# Substitutions in a minibinder against a cupin domain-containing protein

The target was a cupin domain-containing protein.

Target sequence: MKSGEVFAALAAEIAHEAVEGEERVSGAPTTGSLEIGTTVDGAELGVWEITPGVVRDVEVDEVFVVLAGSATIEFADGRPAIDVSAGSVVRLDAGMRTTWTVHETLRKIYVLPPSAG

Starting binder sequence: QKQREKEEKEKLAEFKKALEKAAETGDKKDFYYARYLYKRMRYKGVSAKKARAVLDAAKKKGYGKPEAAEKFKEMFQ

Predicted starting complex, target first:
Amino acid sequence: MKSGEVFAALAAEIAHEAVEGEERVSGAPTTGSLEIGTTVDGAELGVWEITPGVVRDVEVDEVFVVLAGSATIEFADGRPAIDVSAGSVVRLDAGMRTTWTVHETLRKIYVLPPSAG
Amino acid sequence: QKQREKEEKEKLAEFKKALEKAAETGDKKDFYYARYLYKRMRYKGVSAKKARAVLDAAKKKGYGKPEAAEKFKEMFQ
């Protein structure tokens, strides 16, 4: 992404592949992603999308903004589940074990901090 | 297409190396880093099947320490 350009994150076409293996809990969800760019200090931005179904994940440090769709995120550590939809901003910490129940195809902008390694 | 394949190979090699270190040390920090690389590859369009293959191969190689086996189950099962 060049300086001064607009990325049409909501309208962009995203190719998907099936969620397989231990990550798929139920349904036939698919996911896809597109890169947007990197900040000067190395944080990475992109678009990610998932279709309805139930999936598990072990999260990393991340902030995301939901552009469209909806999901419920449950946490294995017993904290209250959260419902996310367009306009939601969420922070996840490394090591959080989550279950996502995707109700409507969800598209988000994610921000990955620079690698600690 | 050759550039994309080269970048994919590089990311998969980084992931493999991080898994090997985590298996050797059993350290939670090393597993978090391996998980970060796995997630980043998914965001960068690396094939989920190829990433899974690297993970499965590391599990078959075995673990340097018993506690590493439990962390593999926790972080990558």

All structures and binding changes described here were predicted computationally, not observed in experiments.

## K11->Y and D56->E

The first mutant combined K11->Y in binder helix 1 with D56->E in helix 3, replacing residues that made no lasting contact with the target. It ranked about level with the starting design, which remained the parent. Neither new side chain engaged the target, which probably explained the indifference.

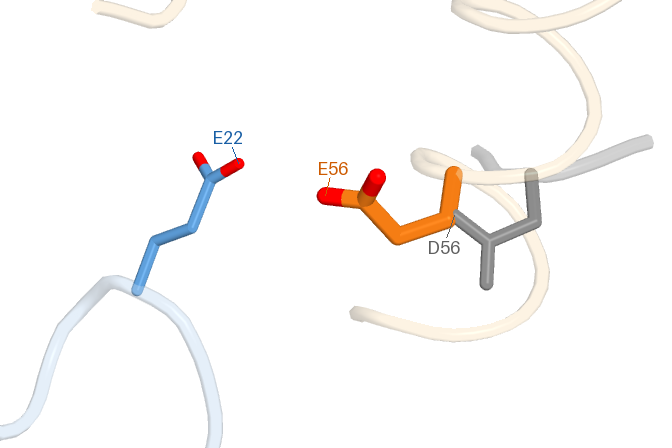
D56->E near target E22, with the old side chain in gray, the new one in orange and the target residue in blue. Here and below, any dashes link polar atoms that lie close in one sampled model; the description keeps to bonds found in a majority of the models.

## V46->F and A68->V

V46->F in a binder loop and A68->V in helix 4 enlarged two residues lying outside the interface. Computed binding was essentially unchanged, and neither substitution was kept. The added bulk found no partner on the target.

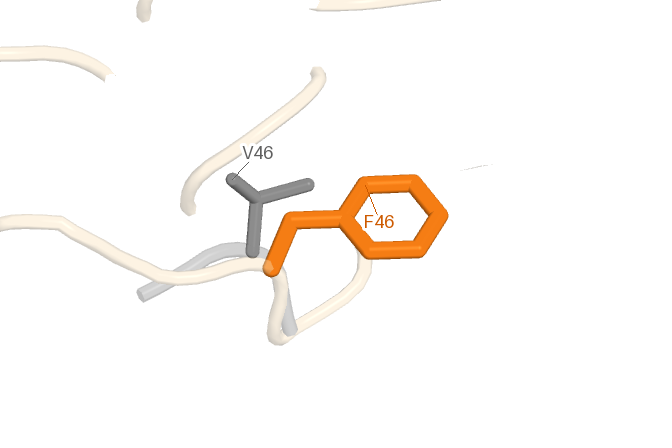
The V46->F site, with no target residue close enough to draw.

## R35->M and K39->I

R35->M and K39->I removed two positive charges from helix 2. Binder R35 had formed a salt bridge with target D57, and had both lain against V58 and hydrogen-bonded to its backbone. Binder K39 had paired with target D57 and E59 while resting on V60.

Computed binding went down sharply, and the mutant could not be placed reliably on the target. Hydrophobic side chains presumably could not replace the charge pairing at this acidic patch.

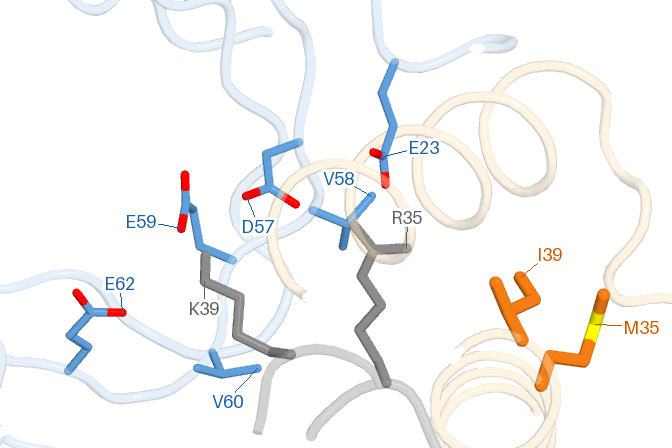
R35->M and K39->I overlaid on the parent's pose, beside target D57, V58, E59 and V60.

## R35->V and R40->K

R35->V replaced the arginine that held target D57 and V58, while R40->K, also in helix 2, replaced one that lay against target E44 in a salt bridge. The mutant ranked worse and was discarded. Its binding mode was uncertain. Since lysine preserved the charge at position 40, losing R35 seemed the likelier cause, although the two changes were not separated.

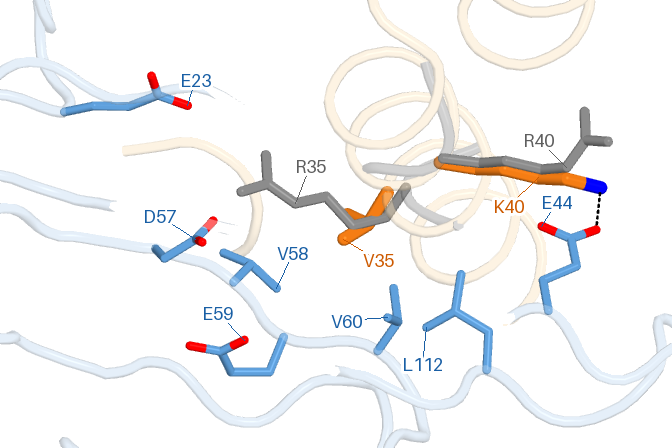
R35->V and R40->K with nearby target residues, including E44, D57, V58 and L112.

## M41->A

M41->A shortened a helix 2 residue that had no persistent target contact. The modelled interface improved, and this mutant became the parent. A41 made no contact either, but the neighbouring binder residue R42 exchanged its salt bridge to target E23 for one to E17. Removing the methionine may have let the helix settle differently against the target.

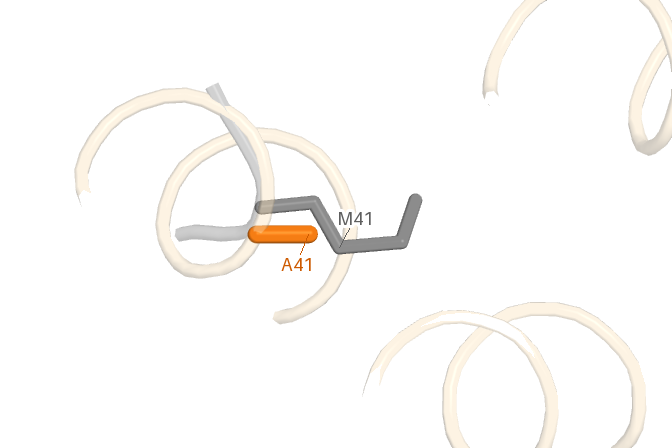
The binder around M41->A, with no target residue in range.

## R40->L and E74->P

R40->L removed a salt bridge to target E44 from a side chain that also touched target L112. It was paired with E74->P in helix 4, where the glutamate only grazed target V58 and R97. The pair ranked far worse, and no dependable pose emerged. Either the lost charge or proline's tendency to disrupt a helix could have been responsible.

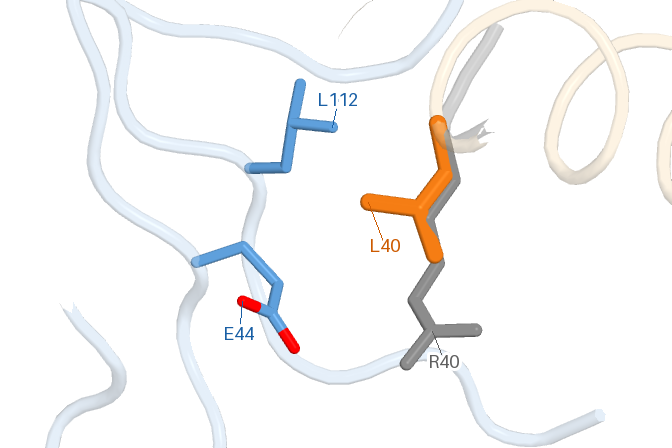
R40->L beside target E44 and L112.

## L12->K and E74->L

L12->K altered a helix 1 residue away from the interface, and E74->L replaced the glutamate that brushed target V58 and R97. Computed binding fell steeply. The model found no convincing arrangement of the complex, and the parent's contacts offered little explanation. One possibility was that L12 supported the binder's own hydrophobic packing, which a lysine would disturb.

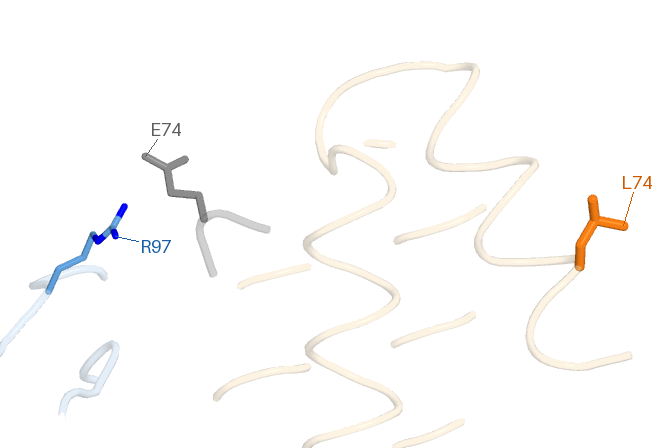
E74->L superimposed on the parent's pose, near target R97.

## K71->R

K71->R exchanged one basic residue for another at a helix 4 position with no stable target contact. Computed binding went up, and the substitution joined M41->A in the parent. R71 also stayed clear of the target, so direct contacts did not explain the gain.

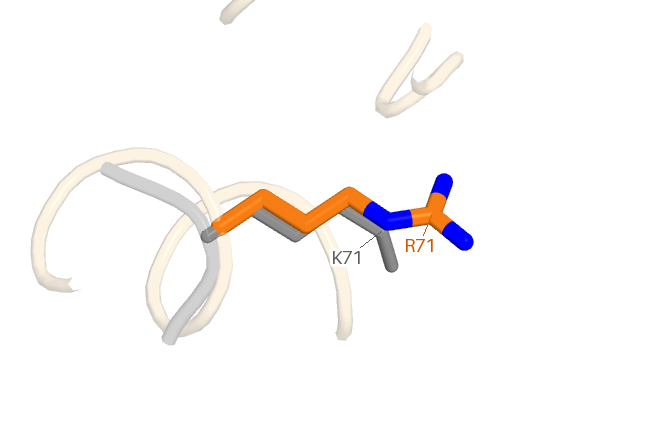
The K71->R site, with no target residue near enough to show.

## Y43->F and A48->L

Y43->F in helix 2 was combined with A48->L in helix 3. Binder Y43 had nestled against target W48, E62 and Y110, hydrogen-bonding to E62 and K108 and, through its backbone, to S33. The backbone of binder A48 had bonded to target E17.

The mutant ranked far below the parent and lacked a reliable pose. Phenylalanine retained the ring but not the hydroxyl, suggesting that the polar bonds mattered, though the larger leucine might also have interfered.

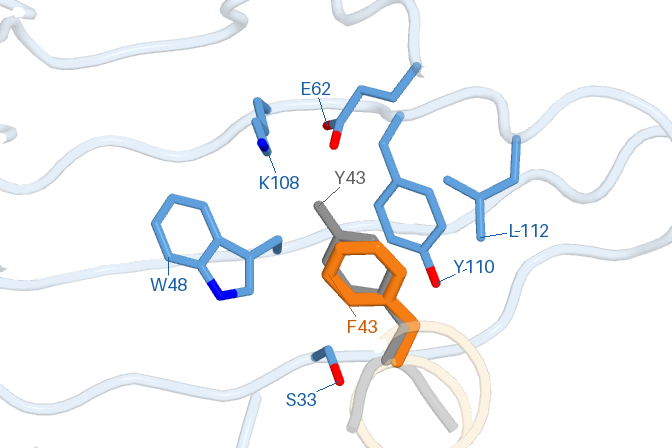
Y43->F among target S33, W48, E62, K108, Y110 and L112.

## K39->A

K39->A truncated the lysine that bridged target D57 and E59 and lay against V60. This change alone sent computed binding far down, leaving the binder's placement unresolved. Alanine offered neither charge nor reach, and the result suggested that this acidic patch required a long, positive side chain.

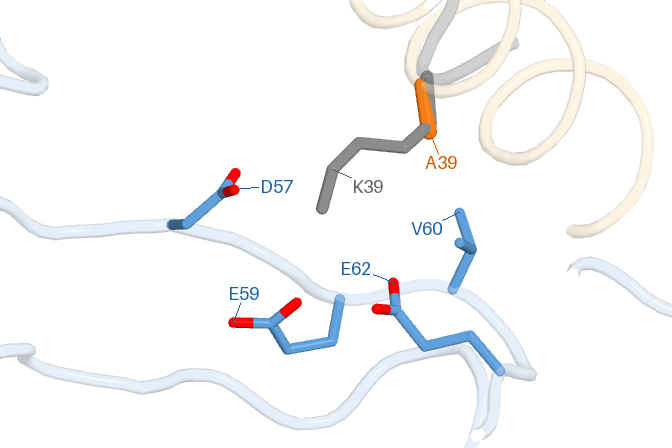
K39->A facing target D57, E59, V60 and E62.

## Y36->K and S47->K

Y36->K replaced a helix 2 ring that rested on target L112 and S115, and S47->K replaced a loop serine in marginal contact with target E17. The modelled interface deteriorated severely, with no well-defined pose remaining. Lost aromatic packing was a plausible cause, but an effect of the loop lysine could not be excluded.

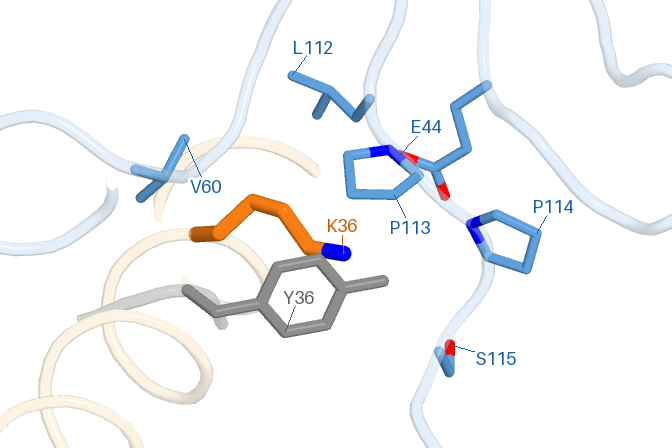
Y36->K with nearby target residues, including L112, P113, P114 and S115.

## Y43->E

Y43->E put an acid in place of the tyrosine that contacted target W48 and Y110 and bonded to E62 and K108. The result ranked far worse and could not be positioned with confidence. Glutamate probably failed on two counts, lacking the aromatic surface and bringing a negative charge close to target E62.

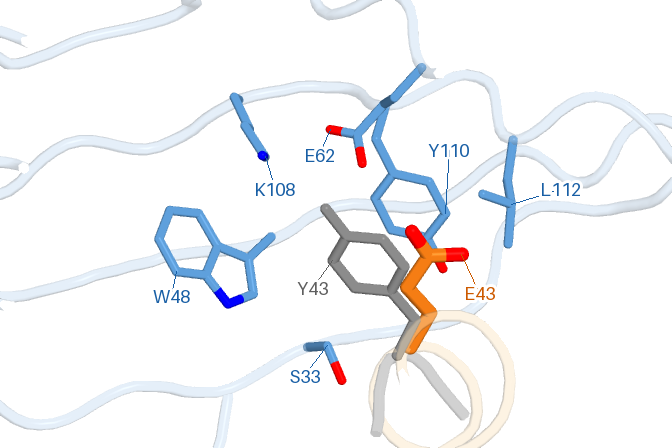
Y43->E laid onto the parent's pose, among target residues including W48, E62, K108 and Y110.

## Y33->K

Y33->K changed a helix 2 tyrosine that lay along target S115, A116 and G117. Computed binding held about steady, and the parent was retained. K33 only skimmed target S115 and A116. Meanwhile, binder Y36 traded its contact with target L112 for a hydrogen bond to the P113 backbone, and binder Y43 picked up L112. These adjustments may have offset the lost packing.

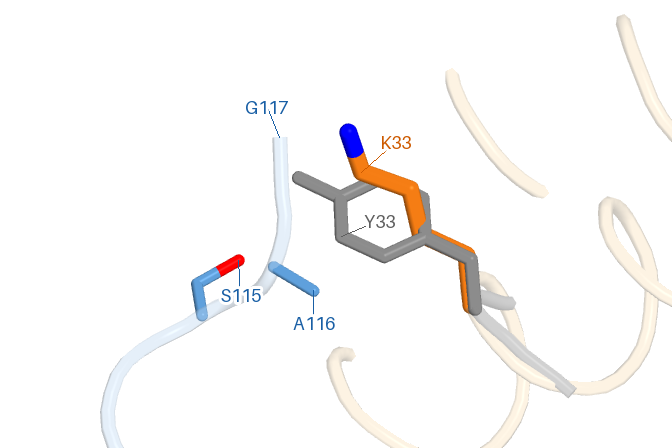
Y33->K alongside target S115, A116 and G117.

## A68->Y and M75->F

A68->Y and M75->F introduced two aromatic rings into helix 4, where A68 had no regular target contact and M75 leaned on target V58. There was a large drop in computed binding.

Y68 did not engage the target, and F75 made only glancing contact with target V58 and R97. Binder Y32, Y33 and R35 lost their packing against target G95, S115 and V60, respectively, although binder Y36 gained a bond to the target P113 backbone and binder Q77 reached target R56. The added bulk may have shifted helix 2, but neither substitution could be blamed individually.

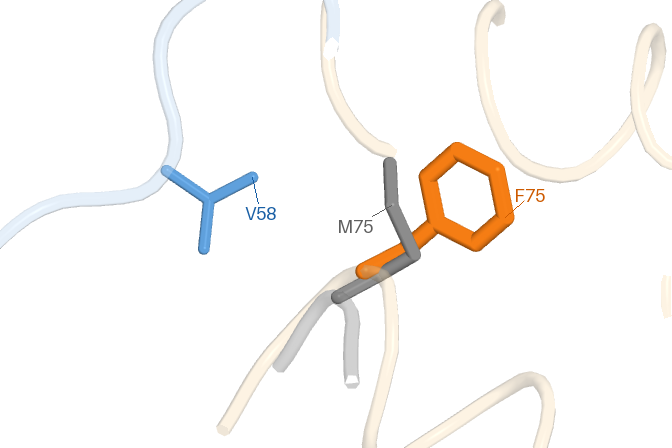
M75->F next to target V58.

## Y32->L and Y43->M

Y32->L removed a helix 2 ring from target A94 and G95, while Y43->M removed the one held among target W48, E62, K108 and Y110. This mutant ranked much worse and yielded no trustworthy pose. As with the earlier replacements of binder Y43, the lost hydrogen bonds were a likely factor, but the contribution of position 32 remained unknown.

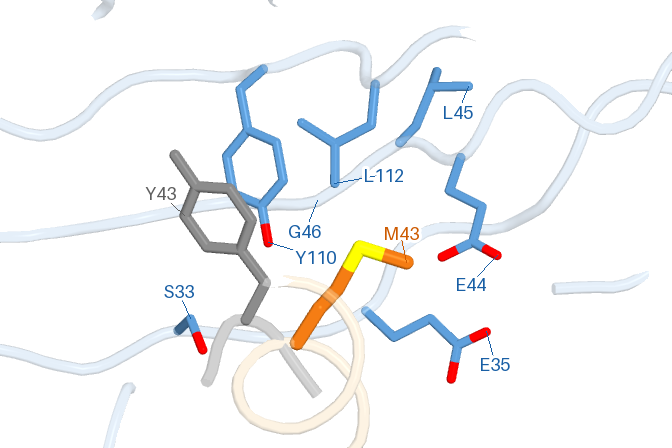
Y43->M with surrounding target residues, including S33, E44, Y110 and L112.

## K11->L and M75->F

K11->L, at a helix 1 position outside the interface, accompanied M75->F, which replaced the methionine resting on target V58. The modelled interface improved, and both substitutions passed into the parent.

L11 had no lasting target contact and F75 merely brushed target V58, so the contacts did not account for the gain or show which change produced it. Phenylalanine was evidently tolerated here, suggesting that the earlier loss had come from A68->Y or from the two rings together.

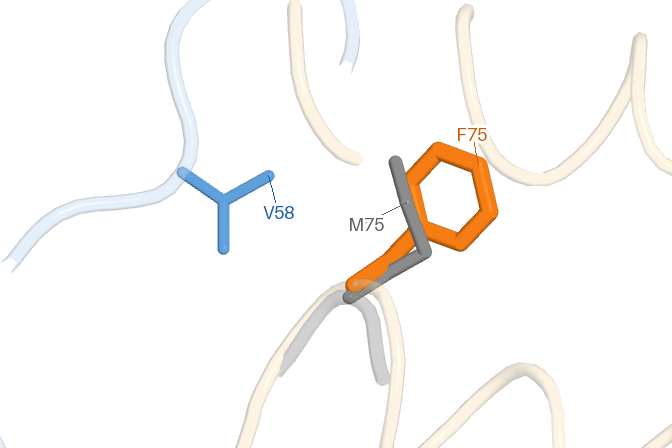
The M75->F substitution and target V58.

## E70->R and E74->L

E70->R and E74->L removed two acids from helix 4. Binder E70 had no consistent target partner, whereas the E74 backbone hydrogen-bonded to target R97. The ranking scarcely moved, and neither change was adopted. L74 preserved the bond, as expected for a backbone interaction. This tolerance pointed to L12->K as the likelier problem in the earlier pairing, although the parent had since changed.

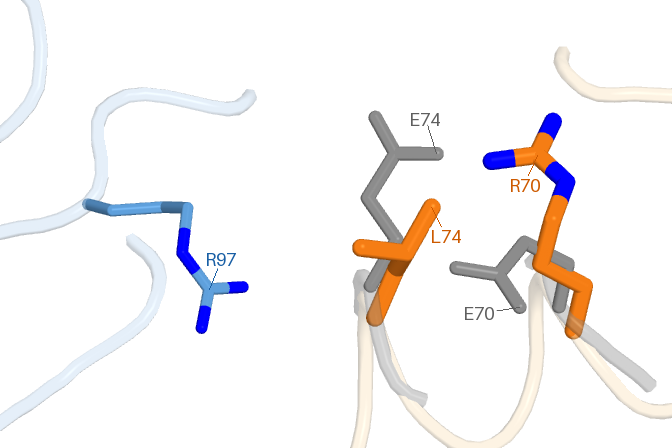
E70->R and E74->L shown with target R97.

## Q1->N and K28->I

Q1->N at the binder's amino terminus and K28->I in helix 2 changed residues without sustained target contacts. The mutant ranked better and became the parent. Neither new residue engaged the target, so any benefit was presumably indirect and could not be assigned to one substitution.

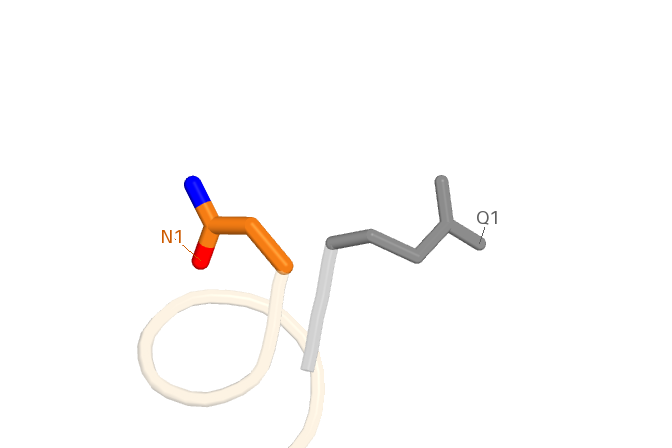
The Q1->N site, with no target residue within drawing distance.

## The resulting design and the target's preferences

The best design carried Q1->N, K11->L, K28->I, M41->A, K71->R and M75->F. It ranked far better than the starting binder, and its interface was predicted with confidence.

Final binder sequence: NKQREKEEKELLAEFKKALEKAAETGDIKDFYYARYLYKRARYKGVSAKKARAVLDAAKKKGYGKPEAAERFKEFFQ

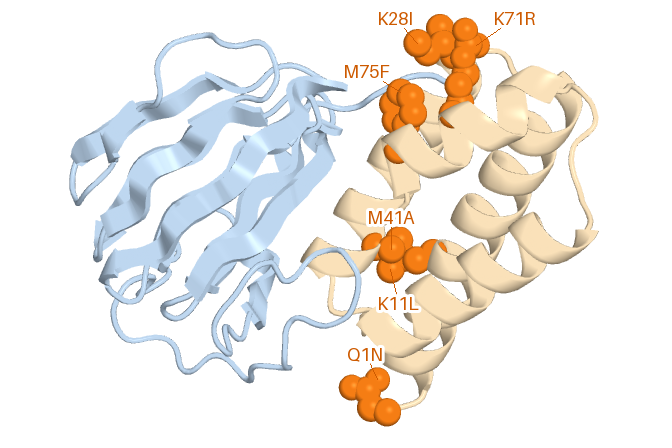
The whole final complex, with the target in pale blue, the binder in pale orange and side chains that differ from the start as orange spheres.

The predictions favored a binder whose helix 2 presented long, basic side chains to the target's acids. Binder K39 paired with target D57 and E59 and was the charge most clearly needed. Binder R35 and R40 paired with target D57 and E44, respectively, but were altered only in double mutants. The salt bridges from binder R42 to target E17, and from binder K44 to target E35 and E44, were not tested directly.

Tyrosine was favored at binder position 43, where it combined packing against target W48 and Y110 with hydrogen bonds to E62 and K108. Binder Y32 and Y36 also appeared worth retaining, on less direct evidence, whereas position 33 accepted lysine and position 74 could accept leucine.

The predictions argued against neutralizing the basic interface residues or replacing Y43 and, more tentatively, against lysine at binder position 12, tyrosine at 68 and proline at 74. Every gain in computed binding came from positions with little or no target contact, with the basic and aromatic face of helix 2 left intact.